# Fitting an antibody to the helices of ribosomal protein uL29

How can antibody loops grip a helical surface on which leucines, alanines and valine lie among lysine, arginine and other polar groups? Nonpolar patches need covering, while any polar group that gets buried needs a partner in place of water. The target here is the bacterial large ribosomal subunit protein uL29, and the binder is an antibody Fv. Every structure and binding outcome below is computed, and none is measured.

Target sequence: MEFKELSKKSAADLNTHLLDLRKEQFNLRMQRGAGQQTQTHQFKRVRREIAQIKTLLVSATAVDKK

Starting design: VH: QVQLVQSGAEVKKPGSSVKVSCKASGGSIKNLSISWVRQAPGQGLEWMGWIIARTGVINYAQKFQGRVIITADESSNTAYMELNSLKSEDTAVYYCAKTYFKFDEELLTLWEGRLSIWGQGTMVTVSS VL: DIVLTQTPLSLPVSLGDQASISCRSSQSSVGGNGISVVHWYLQKPGQSPKLLIYKVSNRFSGVPDRFSGSGSGTDFTLKISRVEAEDLGVYFCSQLTPNYSITFGAGTKLELK

Residues are numbered sequentially along each chain. At the outset, heavy-chain CDR-H2 lies against target A11, L14, L56, S59 and A60. CDR-H3 reaches target L18, R22 and the stretch from K54 onward, and light-chain CDR-L3 meets target A11 and N15. Each mutant is made from, and compared with, the working design, meaning the best one so far.

## Mutant 1

Q: Heavy-chain F101 rests on target A60, and heavy-chain L108 on target L18 and R22. What do F101D and L108I do together?

A: The mutant is predicted to bind much more weakly and is dropped. It has no reliable placement on the target. A charge beside alanine or altered branching at 108 could be responsible, but the two cannot be separated.

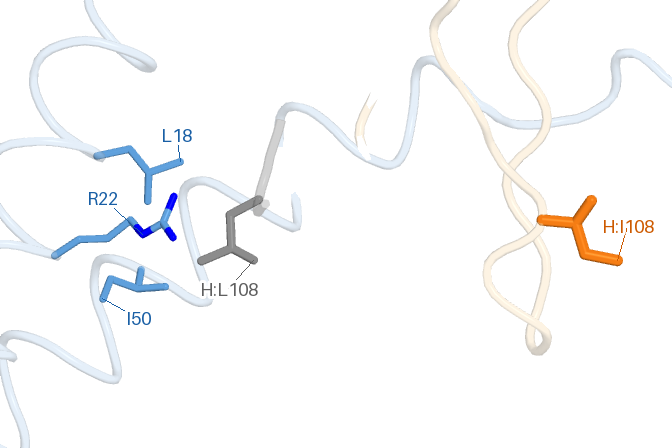
Heavy-chain L108I, laid onto the earlier design's pose near target L18, R22 and I50, with the old side chain gray, the new one orange and target residues blue. These views use one predicted model apiece and draw its polar contacts as dashes; the text counts only contacts that most of the models share.

## Mutant 2

Q: Heavy-chain A53, in CDR-H2, makes no lasting contact with the target. What follows from A53S?

A: Predicted binding is about the same, so alanine stays. Serine also makes no lasting contact, and its hydroxyl apparently finds no target partner.

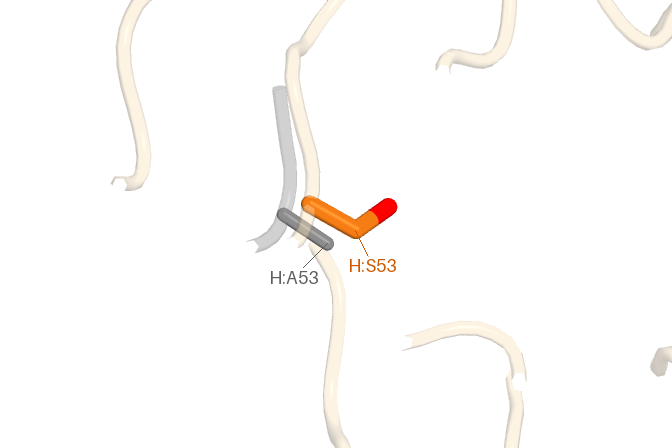
Heavy-chain A53S, with no target residue close enough to draw.

## Mutant 3

Q: Heavy-chain L107 hydrogen-bonds to target R22 through its backbone. How does L107F fare?

A: It is predicted to bind much more tightly and becomes the working design. The backbone bond persists, and the ring adds no contact of its own. Elsewhere, heavy-chain S33 gains a hydrogen bond to the backbone of target A60, and heavy-chain L110 settles against that alanine. The benefit may be indirect, through better seating of CDR-H3.

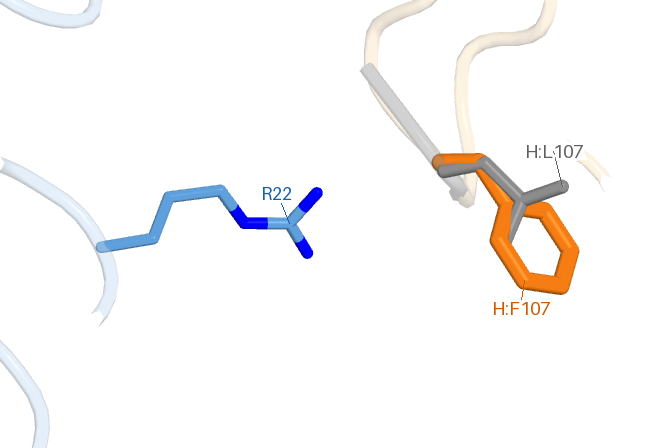
Heavy-chain L107F beside target R22.

## Mutant 4

Q: Heavy-chain E105 forms a salt bridge with target K54, and the backbone of heavy-chain F107 bonds to target R22. What happens with E105L and F107L?

A: This pair is predicted to bind much more weakly and is discarded. No dependable pose emerges. The starting design holds a pose with L107, so that further loss points to E105L, probably because leucine cannot pair with the lysine's charge.

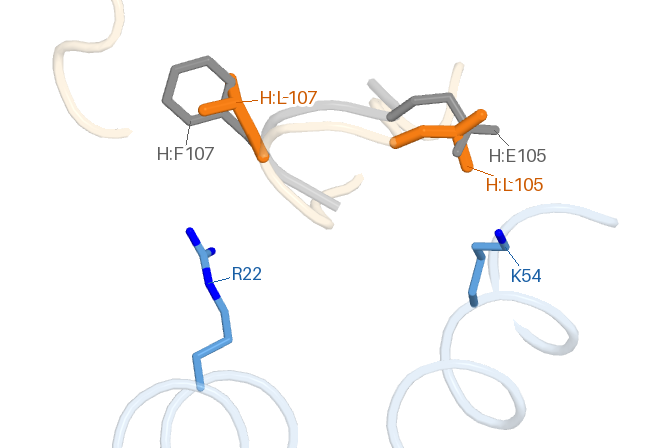
Heavy-chain E105L and F107L with target R22 and K54.

## Mutant 5

Q: Light-chain Y100 lies against target A11, N15 and L57 in the working design. What is the effect of Y100M?

A: Much weaker binding is predicted, and tyrosine is kept. Methionine reaches only N15, and heavy-chain S33 loses its bond to target A60. A broad, rigid ring seems to span these helices better than a flexible chain.

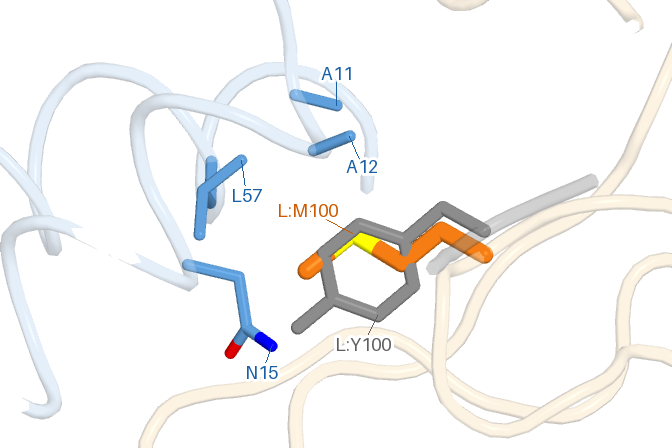
Light-chain Y100M among target A11, A12, N15 and L57.

## Mutant 6

Q: Light-chain S61 just grazes K66, the target's last residue. What does S61T do?

A: Predicted binding hardly moves, and the replacement is left behind. Threonine has no persistent target contact, while heavy-chain K98 comes to rest on target D64. These shifts along the target's tail seem to matter little.

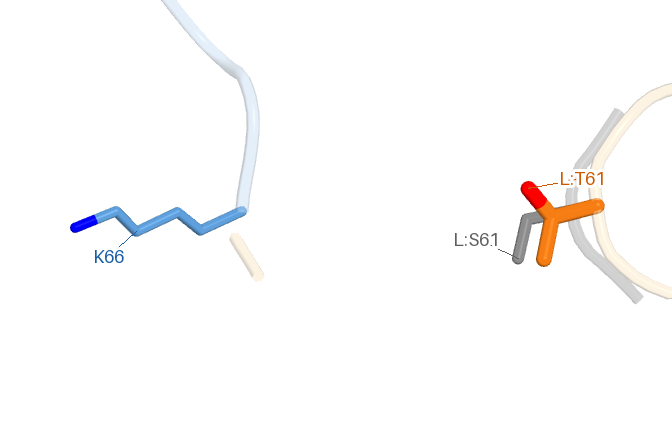
Light-chain S61T near target K66.

## Mutant 7

Q: Light-chain F60 leans on target K66. How does F60Y compare?

A: The two are predicted to bind about equally, so phenylalanine remains. Tyrosine loses the contact with K66, which suggests that this probably mobile terminal lysine contributes little.

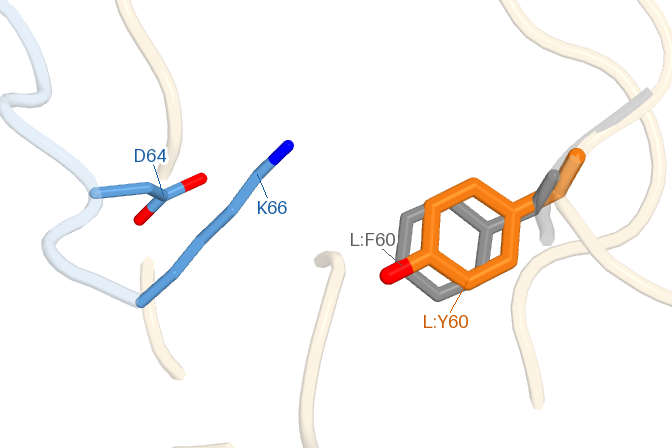
Light-chain F60Y near target D64 and K66.

## Mutant 8

Q: Heavy-chain S33 hydrogen-bonds to the backbone of target A60, and heavy-chain K98 now only brushes target A62 and D64. What comes of S33G with K98N?

A: The mutant is predicted to bind much more weakly and is set aside. Glycine loses the bond, asparagine skims target V63, and the pose shifts. Heavy-chain F101 and L110 leave target A60, and heavy-chain F103 leaves target L57. New contacts from heavy-chain I52, T55 and E105 apparently fail to compensate. Either replacement could drive the shift.

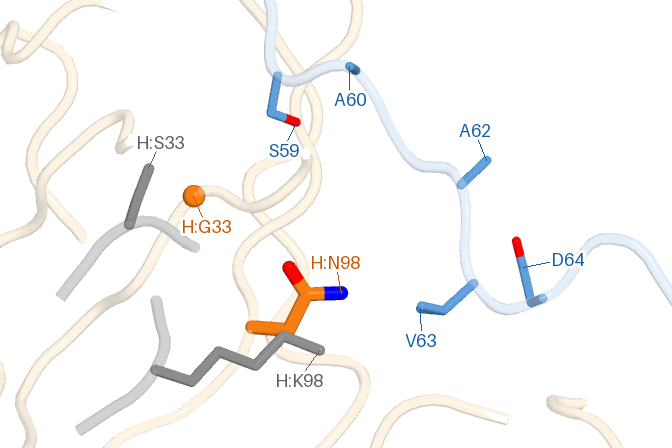
Heavy-chain K98N and S33G with target S59, A60, A62, V63 and D64.

## Mutant 9

Q: Heavy-chain F103 sits against target K54, L57 and V58. What does F103L bring?

A: It is predicted to bind more weakly, and phenylalanine stays. Leucine retains only V58, and the bond from heavy-chain S33 to target A60 disappears, although heavy-chain R54 and L108 pick up target S59 and K54, respectively. Leucine is probably too small to cover both the nonpolar patch and the lysine's hydrocarbon stem.

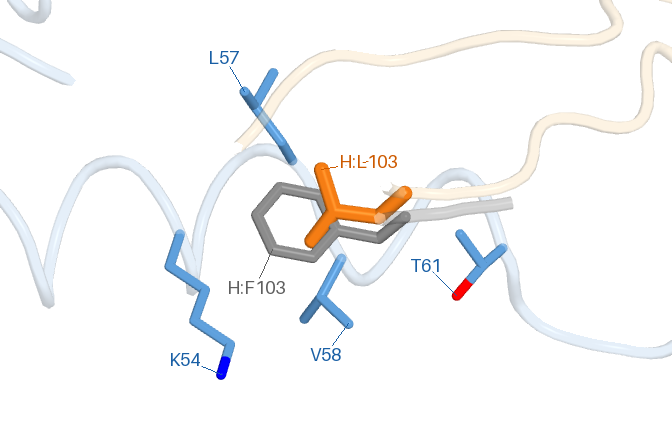
Heavy-chain F103L with target K54, L57, V58 and T61.

## Mutant 10

Q: Heavy-chain L108 nestles against target L18 and R22. What is the result of L108Q?

A: Weaker binding is predicted, so the working design keeps leucine. Glutamine stays against R22 but gives up L18. Its polar amide is likely a poor match for the target's leucine.

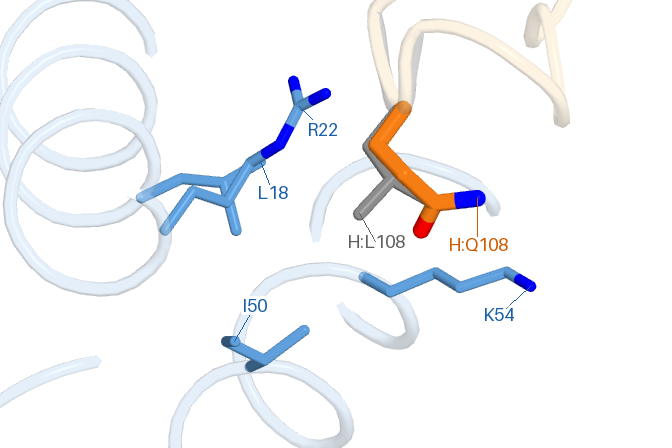
Heavy-chain L108Q with target L18, R22, I50 and K54.

## Mutant 11

Q: Heavy-chain F103 covers target K54, L57 and V58, while heavy-chain R114 only grazes target K66. How do F103L and R114L fare together?

A: The combination is predicted to bind much more weakly and is not kept. L103 again holds only V58, and L114 has no lasting target contact. Since F103L alone costs less, R114L appears to add to the penalty, for reasons the contacts do not reveal.

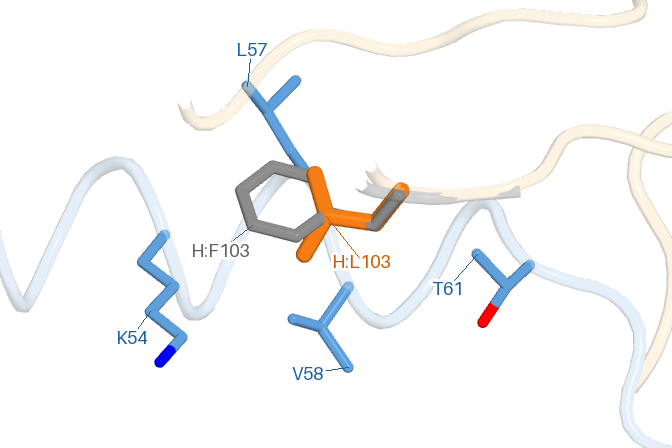
Heavy-chain F103L with target K54, L57, V58 and T61.

## Mutant 12

Q: Heavy-chain I58 makes a backbone-to-backbone hydrogen bond with target A11, and heavy-chain T99 has no regular target contact. What do I58V and T99V do?

A: The mutant is predicted to bind more tightly, and both replacements join F107 in the working design. V58 preserves the backbone bond, and V99 stays clear of the target. The contacts do not explain the gain, and neither replacement can be credited alone.

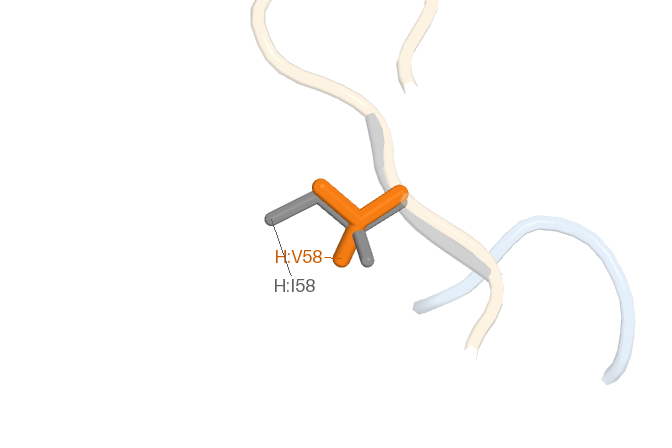
Heavy-chain I58V, with no target residue near enough to show.

## Mutant 13

Q: Heavy-chain S116, at the end of CDR-H3, does not consistently touch the target. What about S116H?

A: Predicted binding is essentially unchanged, and serine remains. Histidine does not engage the target either. Light-chain Y100 gains a hydrogen bond to target N15, without evident benefit.

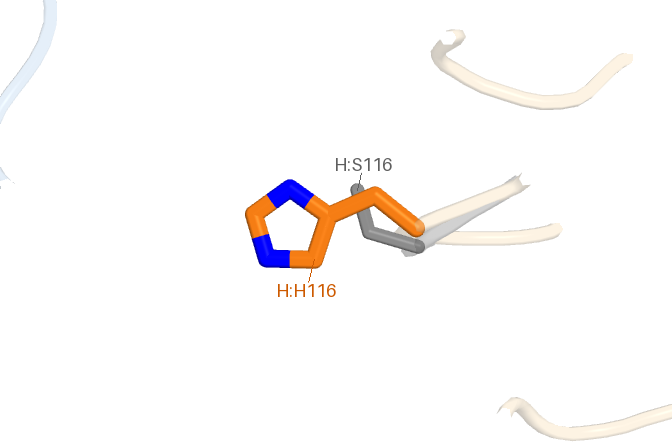
Heavy-chain S116H, with no target residue within drawing range.

## Mutant 14

Q: Heavy-chain E106 makes glancing contact with target R22. What happens with E106I?

A: The mutant is predicted to bind about as tightly as before and is not adopted. Isoleucine brushes R22 just as lightly. The glutamate's charge seems to do little here, despite the nearby arginine.

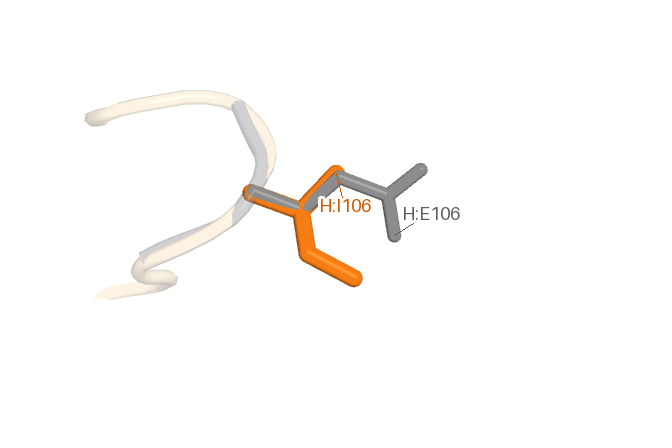
Heavy-chain E106I, with no target residue close enough to draw.

## Mutant 15

Q: Heavy-chain F107 bonds to target R22 through its backbone, and heavy-chain L108 rests on target L18 and R22. What follows from F107W with L108G?

A: This mutant is predicted to bind more weakly, so the working design stands. W107 keeps the bond, and heavy-chain E105 gains a backbone hydrogen bond with target K54. G108 only skims target L18, R22, K54 and L57. Lost nonpolar cover would fit the L108Q result, but tryptophan's share is unknown.

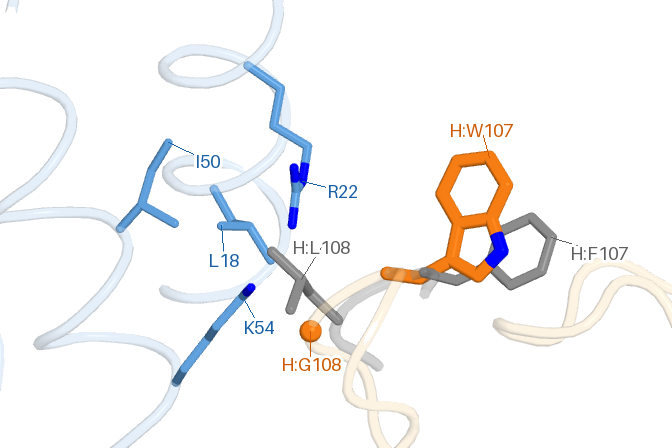
Heavy-chain L108G and F107W with target L18, R22, I50 and K54.

## Mutant 16

Q: Heavy-chain T55 lies against target L56. What does T55N do?

A: Tighter binding is predicted, and N55 enters the working design. Asparagine keeps the contact and adds a hydrogen bond to the backbone of L56. Its amide probably suits an exposed carbonyl near the end of the target's helix.

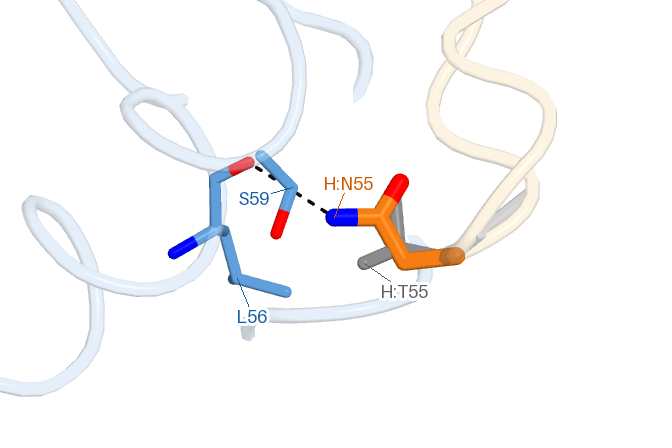
Heavy-chain T55N beside target L56 and S59.

## Mutant 17

Q: Heavy-chain Y100 by now only brushes target D64. How does Y100E fare?

A: Predicted binding stays about level, and tyrosine is retained. Glutamate makes no lasting target contact, so it may sit far enough from D64 to escape repulsion.

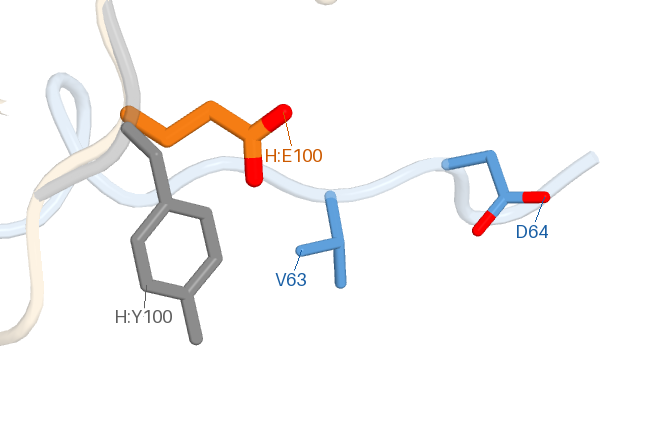
Heavy-chain Y100E near target V63 and D64.

## Mutant 18

Q: Heavy-chain F103 still rests on target K54, L57 and V58. What is the effect of F103V?

A: It is predicted to bind much more weakly and is dropped. Valine touches target V58 and T61 but loses K54 and L57. Heavy-chain R54, E106 and L108 gain contacts that apparently cannot make up the loss. As with leucine, a smaller side chain seems unable to do the ring's job.

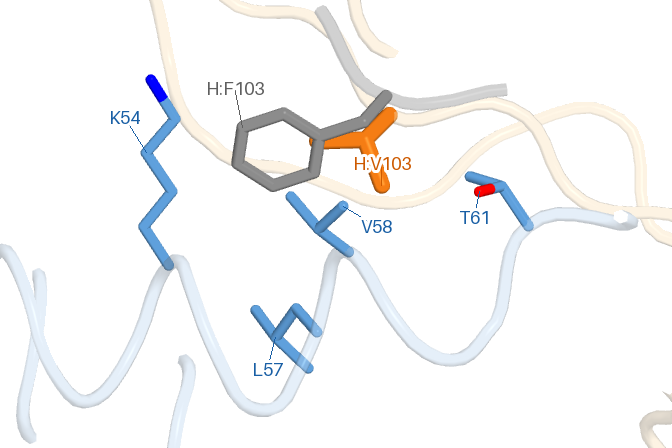
Heavy-chain F103V with target K54, L57, V58 and T61.

## The final design

The best design overall is mutant 16, carrying heavy-chain T55N, I58V, T99V and L107F. It is predicted to bind much more tightly than the starting design, with a confidently modelled interface.

Final design: VH: QVQLVQSGAEVKKPGSSVKVSCKASGGSIKNLSISWVRQAPGQGLEWMGWIIARNGVVNYAQKFQGRVIITADESSNTAYMELNSLKSEDTAVYYCAKVYFKFDEEFLTLWEGRLSIWGQGTMVTVSS VL: DIVLTQTPLSLPVSLGDQASISCRSSQSSVGGNGISVVHWYLQKPGQSPKLLIYKVSNRFSGVPDRFSGSGSGTDFTLKISRVEAEDLGVYFCSQLTPNYSITFGAGTKLELK

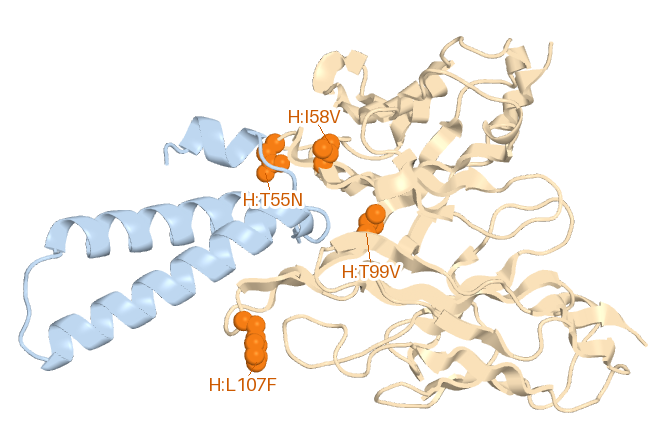
The whole final complex, with the target pale blue, the binder pale orange and side chains that differ from the start as orange spheres.

## What this target wants from a binder

The predictions favor broad nonpolar cover of the helices. Aromatic rings suit heavy-chain 103, over target K54, L57 and V58, and light-chain 100, over target A11, N15 and L57. Leucine at heavy-chain 108 covers target L18, and phenylalanine is preferred to leucine at heavy-chain 107, apparently for indirect reasons. Heavy-chain W50, I52, V57, F101 and L110 complete the modelled cover around target A11 and A60, though none is tested alone.

They also favor well-placed polar partners: glutamate at heavy-chain 105 for target K54, asparagine at heavy-chain 55 for the backbone of target L56 and, less certainly, serine at heavy-chain 33 for the backbone of target A60. The backbones of heavy-chain 58 and 107 bond to target A11 and R22 with every side chain tried there that yields a pose.

The predictions argue against swapping the rings at heavy-chain 103 and light-chain 100 for smaller or more flexible side chains, making heavy-chain 108 polar, or removing the charge at heavy-chain 105. Leucine at heavy-chain 114 also looks unfavorable. Single replacements at heavy-chain 53, 100, 106 and 116 and light-chain 60 and 61, all at the fringe of the interface or outside it, leave predicted binding about where it is.